# Shaping a minibinder against a GIY-YIG nuclease

The surface this binder covers is made largely of loops, backed by short stretches of helix and strand, and it is rich in arginine, histidine and aromatic side chains. It belongs to a GIY-YIG nuclease family protein from a Candidatus Competibacteraceae bacterium. All structures and outcomes here are computed, and none has been confirmed by experiment.

Target sequence: MRMTSSFLAGLPPQPGVYAVWLQVAERLTLRVGALGEWAVMPGDWVYVGSALGPGGLRARVAHHARIAARPHWHIDYLRRHAVLTTVWYSVDSRRREHQWARLFQEVGGVVAAPGFGSSDCRCPAHLFHFPQRPDGAAFVAALRARYPDHPPVSL

Starting binder, 88 residues: QDVFDLVSELGKEGEELAKQFKSSMEFMDAIIDKYPDTDLSFEPPADNEEYAERFKKVLKRNRKKTGLSEKQVEALVNILKAILKREQ

The binder's third helix lies against the target's Arg66, Arg70 and His72. A binder loop, residues 39 to 47, then runs past the target's Trp73 and His74 toward Leu52, and the fourth helix approaches the target's Pro54 and Arg95. Each design adds substitutions to the template, the best binder so far.

## 1. Asp29Ser + Glu43Thr + Pro44Val + Glu50Asp

By the model, this design is far less likely to bind, and the starting binder remains the template. No reliable complex emerges. The substitutions put at risk salt bridges to the target's Arg70 and Arg95, hydrogen bonds to its His72 and His74, and packing against its Tyr47 and Trp73. With so much changed together, no single substitution can be blamed.

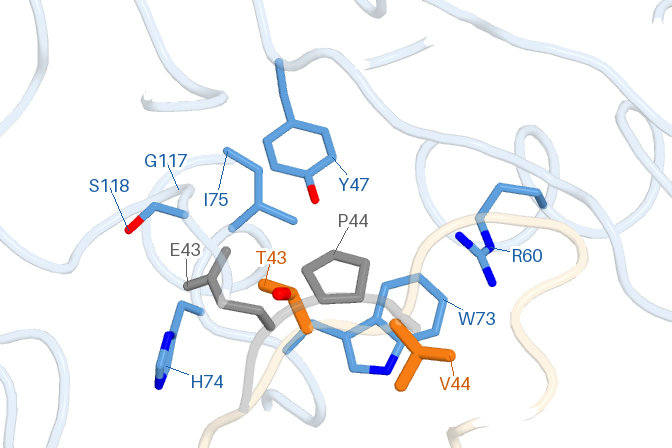
Glu43Thr and Pro44Val overlaid on the template's pose near the target's Tyr47, Trp73 and His74, with old side chains gray, new ones orange and target residues blue. Throughout, dashed lines are the polar contacts of just the one model drawn; the description keeps to bonds found in a majority of the models.

## 2. Met25Ala

The predicted chance of binding falls sharply, so the template stands. Met25, on the third helix, rests against the target's Arg66 and His72. With alanine there, the model cannot place the binder with confidence, perhaps because a lone methyl group is too short to reach the histidine.

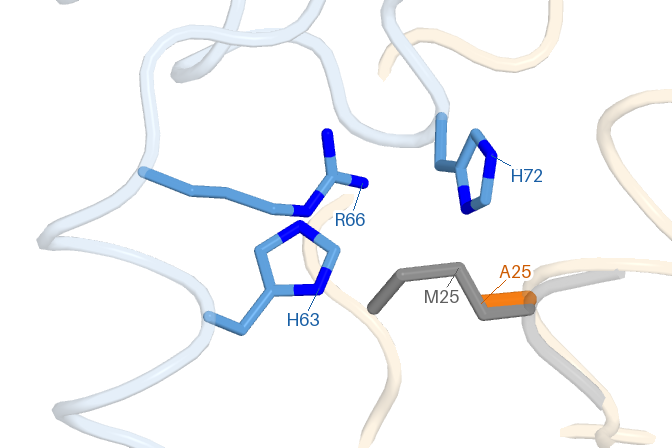
Met25Ala overlaid on the template's pose, beside the target's His63, Arg66 and His72.

## 3. Pro44Met

This design is more likely to bind, by the model, and becomes the template. In the binder's loop, proline touches the target's Tyr47 and Trp73. Methionine keeps those contacts and extends to Arg60, His63 and His64, suggesting that a long, flexible chain fills a pocket that proline only caps.

Nearby, the binder's Ala46 gains packing against the target's Ser50 and Leu52. Its Glu43 gives up some contacts with the target's His74, Gly117 and Ser118 and forms a hydrogen bond to Tyr47.

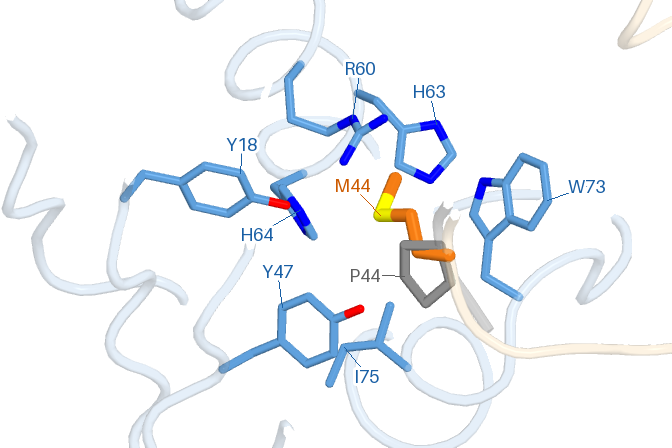
Pro44Met among the target's Tyr47, Arg60, His63, His64 and Trp73.

## 4. Tyr51Lys

The model finds binding much less likely, and the substitution is dropped. Tyr51, on the fourth helix, leans on the target's Trp73, and the lysine version has no dependable pose. A plausible reason is that lysine replaces a broad, largely nonpolar surface with a positive charge in an arginine-rich neighborhood.

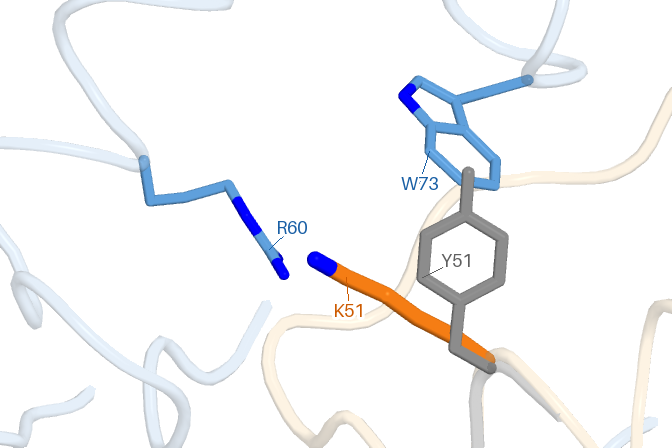
Tyr51Lys overlaid on the template's pose, near the target's Arg60 and Trp73.

## 5. Met44Leu

Leucine leaves the binder far less likely to bind in the prediction, so methionine stays. No convincing complex forms. Both side chains are hydrophobic and similar in volume, but leucine is shorter and forked. Shape may therefore matter more than greasiness in the pocket between the target's Tyr47, Arg60 and Trp73.

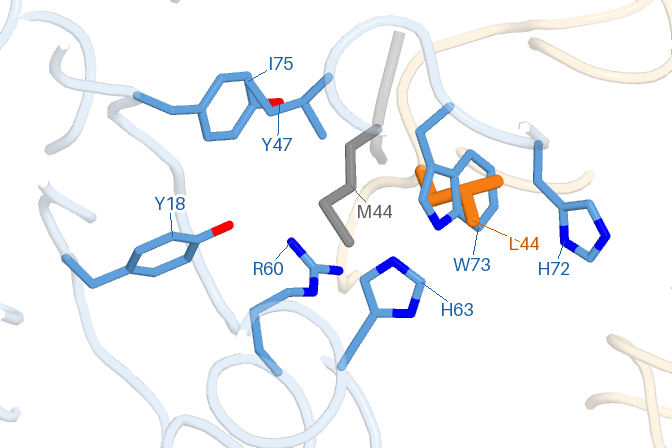
Met44Leu overlaid on the template's pose, with the target's Tyr47, Arg60, His63 and Trp73.

## 6. Glu50Gln

Binding is about as likely as before, by the model, and the template is unchanged. Glu50, on the fourth helix, makes a salt bridge to the target's Arg95, which neutral glutamine only grazes. The binder's Ala46 also shifts its packing from the target's Leu52 to Arg95. The salt bridge appears dispensable here.

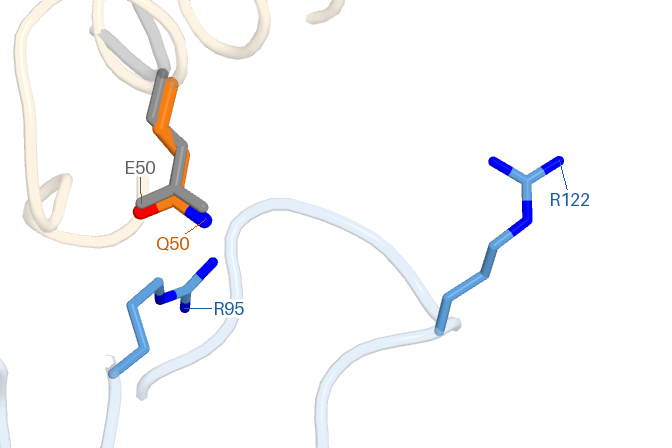
Glu50Gln beside the target's Arg95 and Arg122.

## 7. Phe42Leu

The modelled likelihood of binding drops steeply, and the template keeps its phenylalanine. This loop residue lies against the target's Trp73 while its backbone hydrogen-bonds to the backbones of His72 and His74. Leucine yields no trustworthy pose. It could in principle make the same backbone bonds, so the lost ring may be what matters in this template.

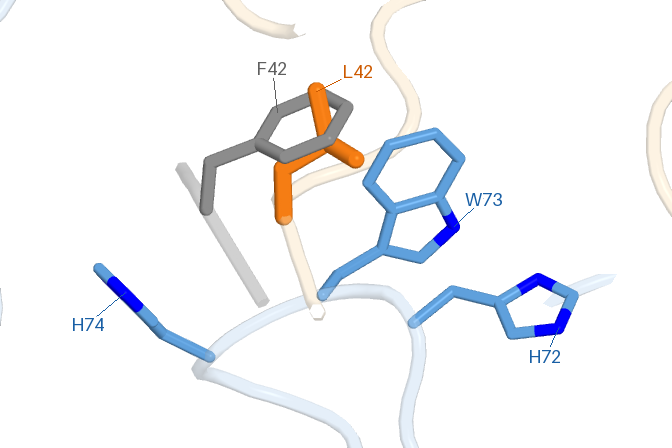
Phe42Leu overlaid on the template's pose, alongside the target's His72, Trp73 and His74.

## 8. Asp39Tyr + Asn48Leu + Glu50Asp + Tyr51Leu

Together these leave the predicted chance of binding essentially level, and none is kept. In the loop, Tyr39 lies against the target's Gly33 and makes a backbone hydrogen bond to Ala34, which aspartate simply touched. On the fourth helix, Leu48 sits more fully on the target's Pro54, Asp50 lacks the Arg95 salt bridge, and Leu51 preserves the contact with Trp73.

The third helix moves some of its packing from the target's Arg70 and His72 to Trp73. Gains and losses may simply cancel.

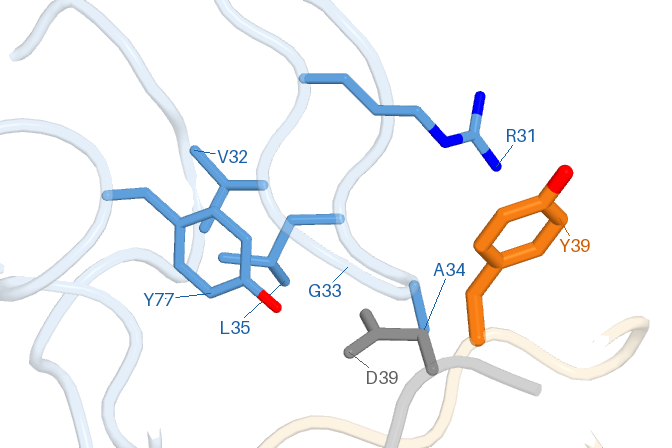
Asp39Tyr near the target's Gly33, Ala34 and Tyr77.

## 9. Met25Asp + Ile32Met + Met44Asp + Leu80Phe

This combination is less likely to bind, according to the model, and is set aside. On the third helix, Asp25 and Met32 keep their predecessors' contacts, although the binder's Asp33 stops packing against the target's Arg70. Position 80, on the fifth helix, has no lasting target contact either way.

Asp44 gains hydrogen bonds to the target's Tyr18 and Tyr47 and a salt bridge to Arg60, but no longer reaches His63 or His64. The charge looks suitable and the chain may be too short, though the other substitutions could equally explain the decline.

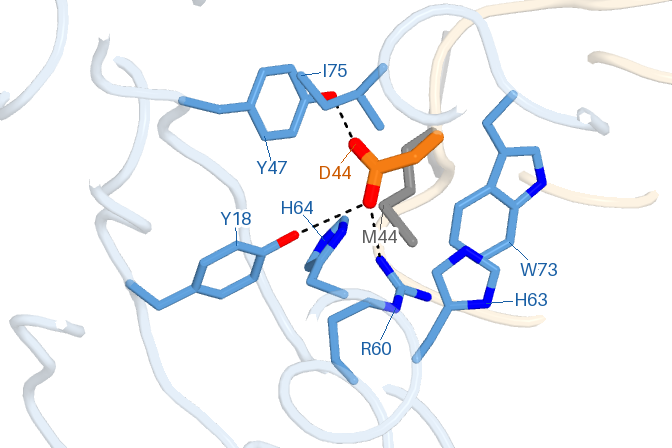
Met44Asp among the target's Tyr18, Tyr47, Arg60, His64 and Trp73.

## 10. Met25Asp + Met28Ile + Met44Asp + Arg54Gln

Here the model makes binding far less likely, and the template holds. The pose is too uncertain to read. Both aspartates appeared in design 9 with a defined complex, which casts some suspicion on their new partners. Met28Ile puts a branched side chain where the third helix meets the target's His72, while Arg54Gln removes a binder charge that sat unfavorably near the target's Arg95. Neither effect is isolated.

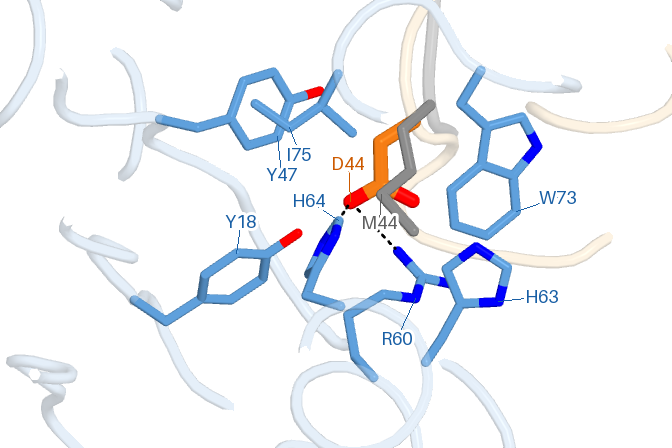
Met44Asp with the target's Tyr18, Tyr47, Arg60 and Trp73.

## 11. Glu43Gln + Met44Leu + Ala46Leu + Arg54Trp

The result is much less likely to bind, by the model, and is discarded. There is no credible pose to inspect. Met44Leu was already costly alone and could account for this. The other substitutions, including a bulkier side chain where the binder's Ala46 meets the target's Ser50 and Leu52, do not rescue it.

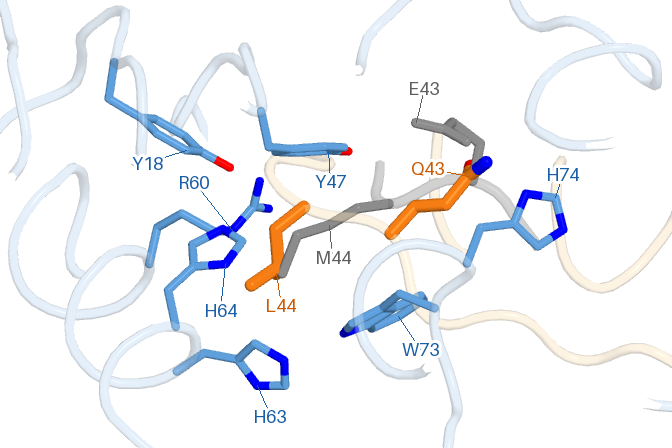
Met44Leu and Glu43Gln overlaid on the template's pose, near the target's Tyr47, Arg60, Trp73 and His74.

## 12. Glu50Asn

Predicted binding becomes far less likely, so Glu50 remains. The model settles on no clear complex. Losing the salt bridge to the target's Arg95 is not a sufficient reason, since designs 6 and 8 lose it at no apparent cost. The contacts leave this result unexplained.

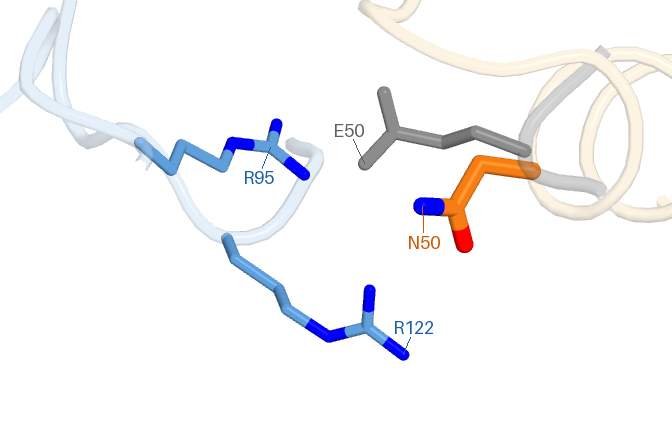
Glu50Asn overlaid on the template's pose, near the target's Arg95 and Arg122.

## 13. Ile32Asp

The model rates this design about as likely to bind as the template, which is retained. On the third helix, isoleucine nestles against the target's Arg70 and His72, whereas aspartate hydrogen-bonds to His72. The binder's Asp29 adds a backbone hydrogen bond with Arg70 as its Asp33 loses packing there. A polar contact seems able to stand in for a hydrophobic one at this spot.

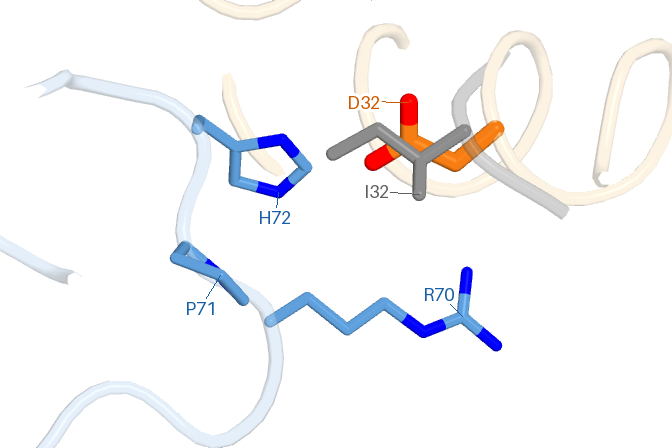
Ile32Asp beside the target's Arg70, Pro71 and His72.

## 14. Asp29Tyr

Tyrosine makes binding less likely in the model and is not carried forward. Asp29, on the third helix, forms a salt bridge to the target's Arg70 and a hydrogen bond to His72. Tyrosine loses both, though it still touches Arg70 and hydrogen-bonds to its backbone. The binder's Ile32 and Asp33 also stop packing against that arginine. A small acid appears to suit this site better than a large ring.

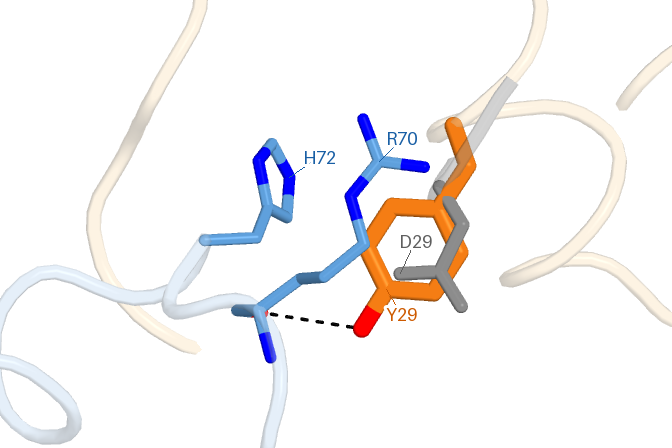
Asp29Tyr beside the target's Arg70 and His72.

## 15. Met25Asp + Phe42Leu + Met44Glu + Ala46Thr

By the model, this design is more likely to bind, and it becomes the template. Glu44 retains methionine's packing against the target's Tyr47, Arg60 and Trp73, and adds a salt bridge to Arg60 and hydrogen bonds to Tyr18, Tyr47 and His64. One carbon longer than aspartate, it seems to combine reach with a matching charge.

Asp25, Leu42 and Thr46 preserve their predecessors' contacts. The binder's Glu43 switches its hydrogen bonding from the target's Tyr47 to Ser119, and its Arg54 no longer crowds the target's Arg95.

Glu44 is the tempting explanation, but it is never tried alone. Phe42Leu, so costly by itself, is tolerated here, showing how much a substitution's effect can depend on its neighbors.

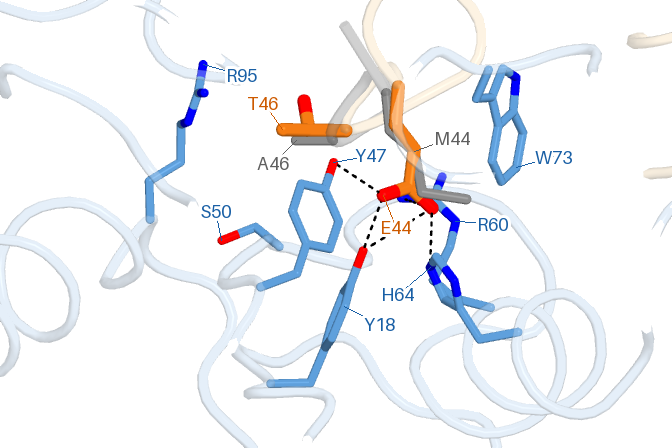
Met44Glu and Ala46Thr with the target's Tyr18, Tyr47, Ser50, Arg60, His64 and Trp73.

## 16. Met28Ser

Serine makes the binder much less likely to bind, by the model, so Met28 stays. Methionine presses against the target's His72, which serine hardly reaches. The binder's Asp29 also loses its packing and salt bridge with the target's Arg70. New hydrogen bonds, from the binder's Thr46 to the target's Arg95 and from Tyr51 to His72, do not compensate. Met28 probably helps seat the third helix.

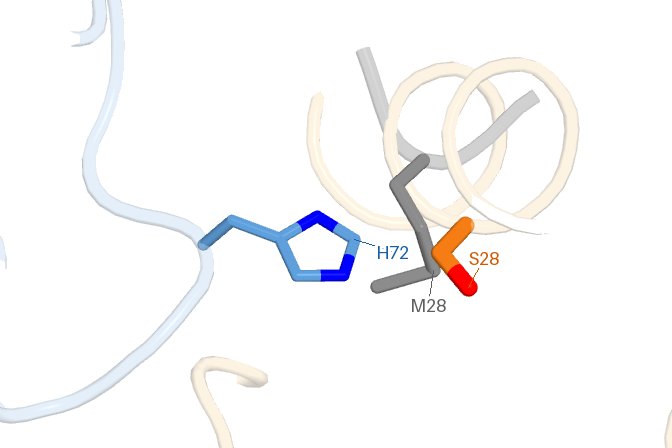
Met28Ser beside the target's His72.

## What this target wants from a binder

The best predicted binder is design 15, which has a confidently modelled interface and differs from the start by Met25Asp + Phe42Leu + Pro44Glu + Ala46Thr.

Final sequence: QDVFDLVSELGKEGEELAKQFKSSDEFMDAIIDKYPDTDLSLEEPTDNEEYAERFKKVLKRNRKKTGLSEKQVEALVNILKAILKREQ

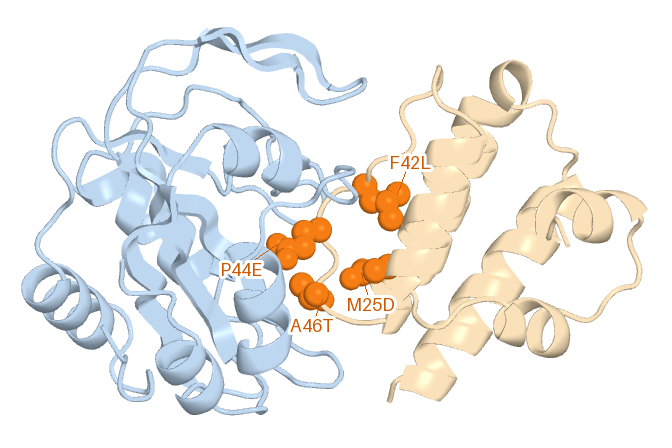
The final complex, with the target pale blue, the binder pale orange and side chains that differ from the start shown as orange spheres.

The predictions favor a binder loop that pairs backbone to backbone with the target, at His72 and His74 through position 42 and at Leu52 and Gly53 through position 46. Between them, position 44 does best with a long, unbranched side chain: methionine, or glutamate in the final combination, where it meets the target's Arg60 and surrounding hydrogen-bond partners. Leucine is strongly disfavored there.

On the third helix, the predictions favor covering the target's His72, with methionine at binder position 28 and something larger than alanine at 25. Aspartate at 29 engages the target's Arg70, while position 32 accepts isoleucine or aspartate.

Against the target's Trp73, the model prefers aromatic or hydrophobic side chains at binder positions 42 and 51, with leucine tolerated only in combinations. The salt bridge from position 50 appears optional. Substitutions to avoid, by these predictions, are alanine at 25, serine at 28, tyrosine at 29, asparagine at 50 and lysine at 51.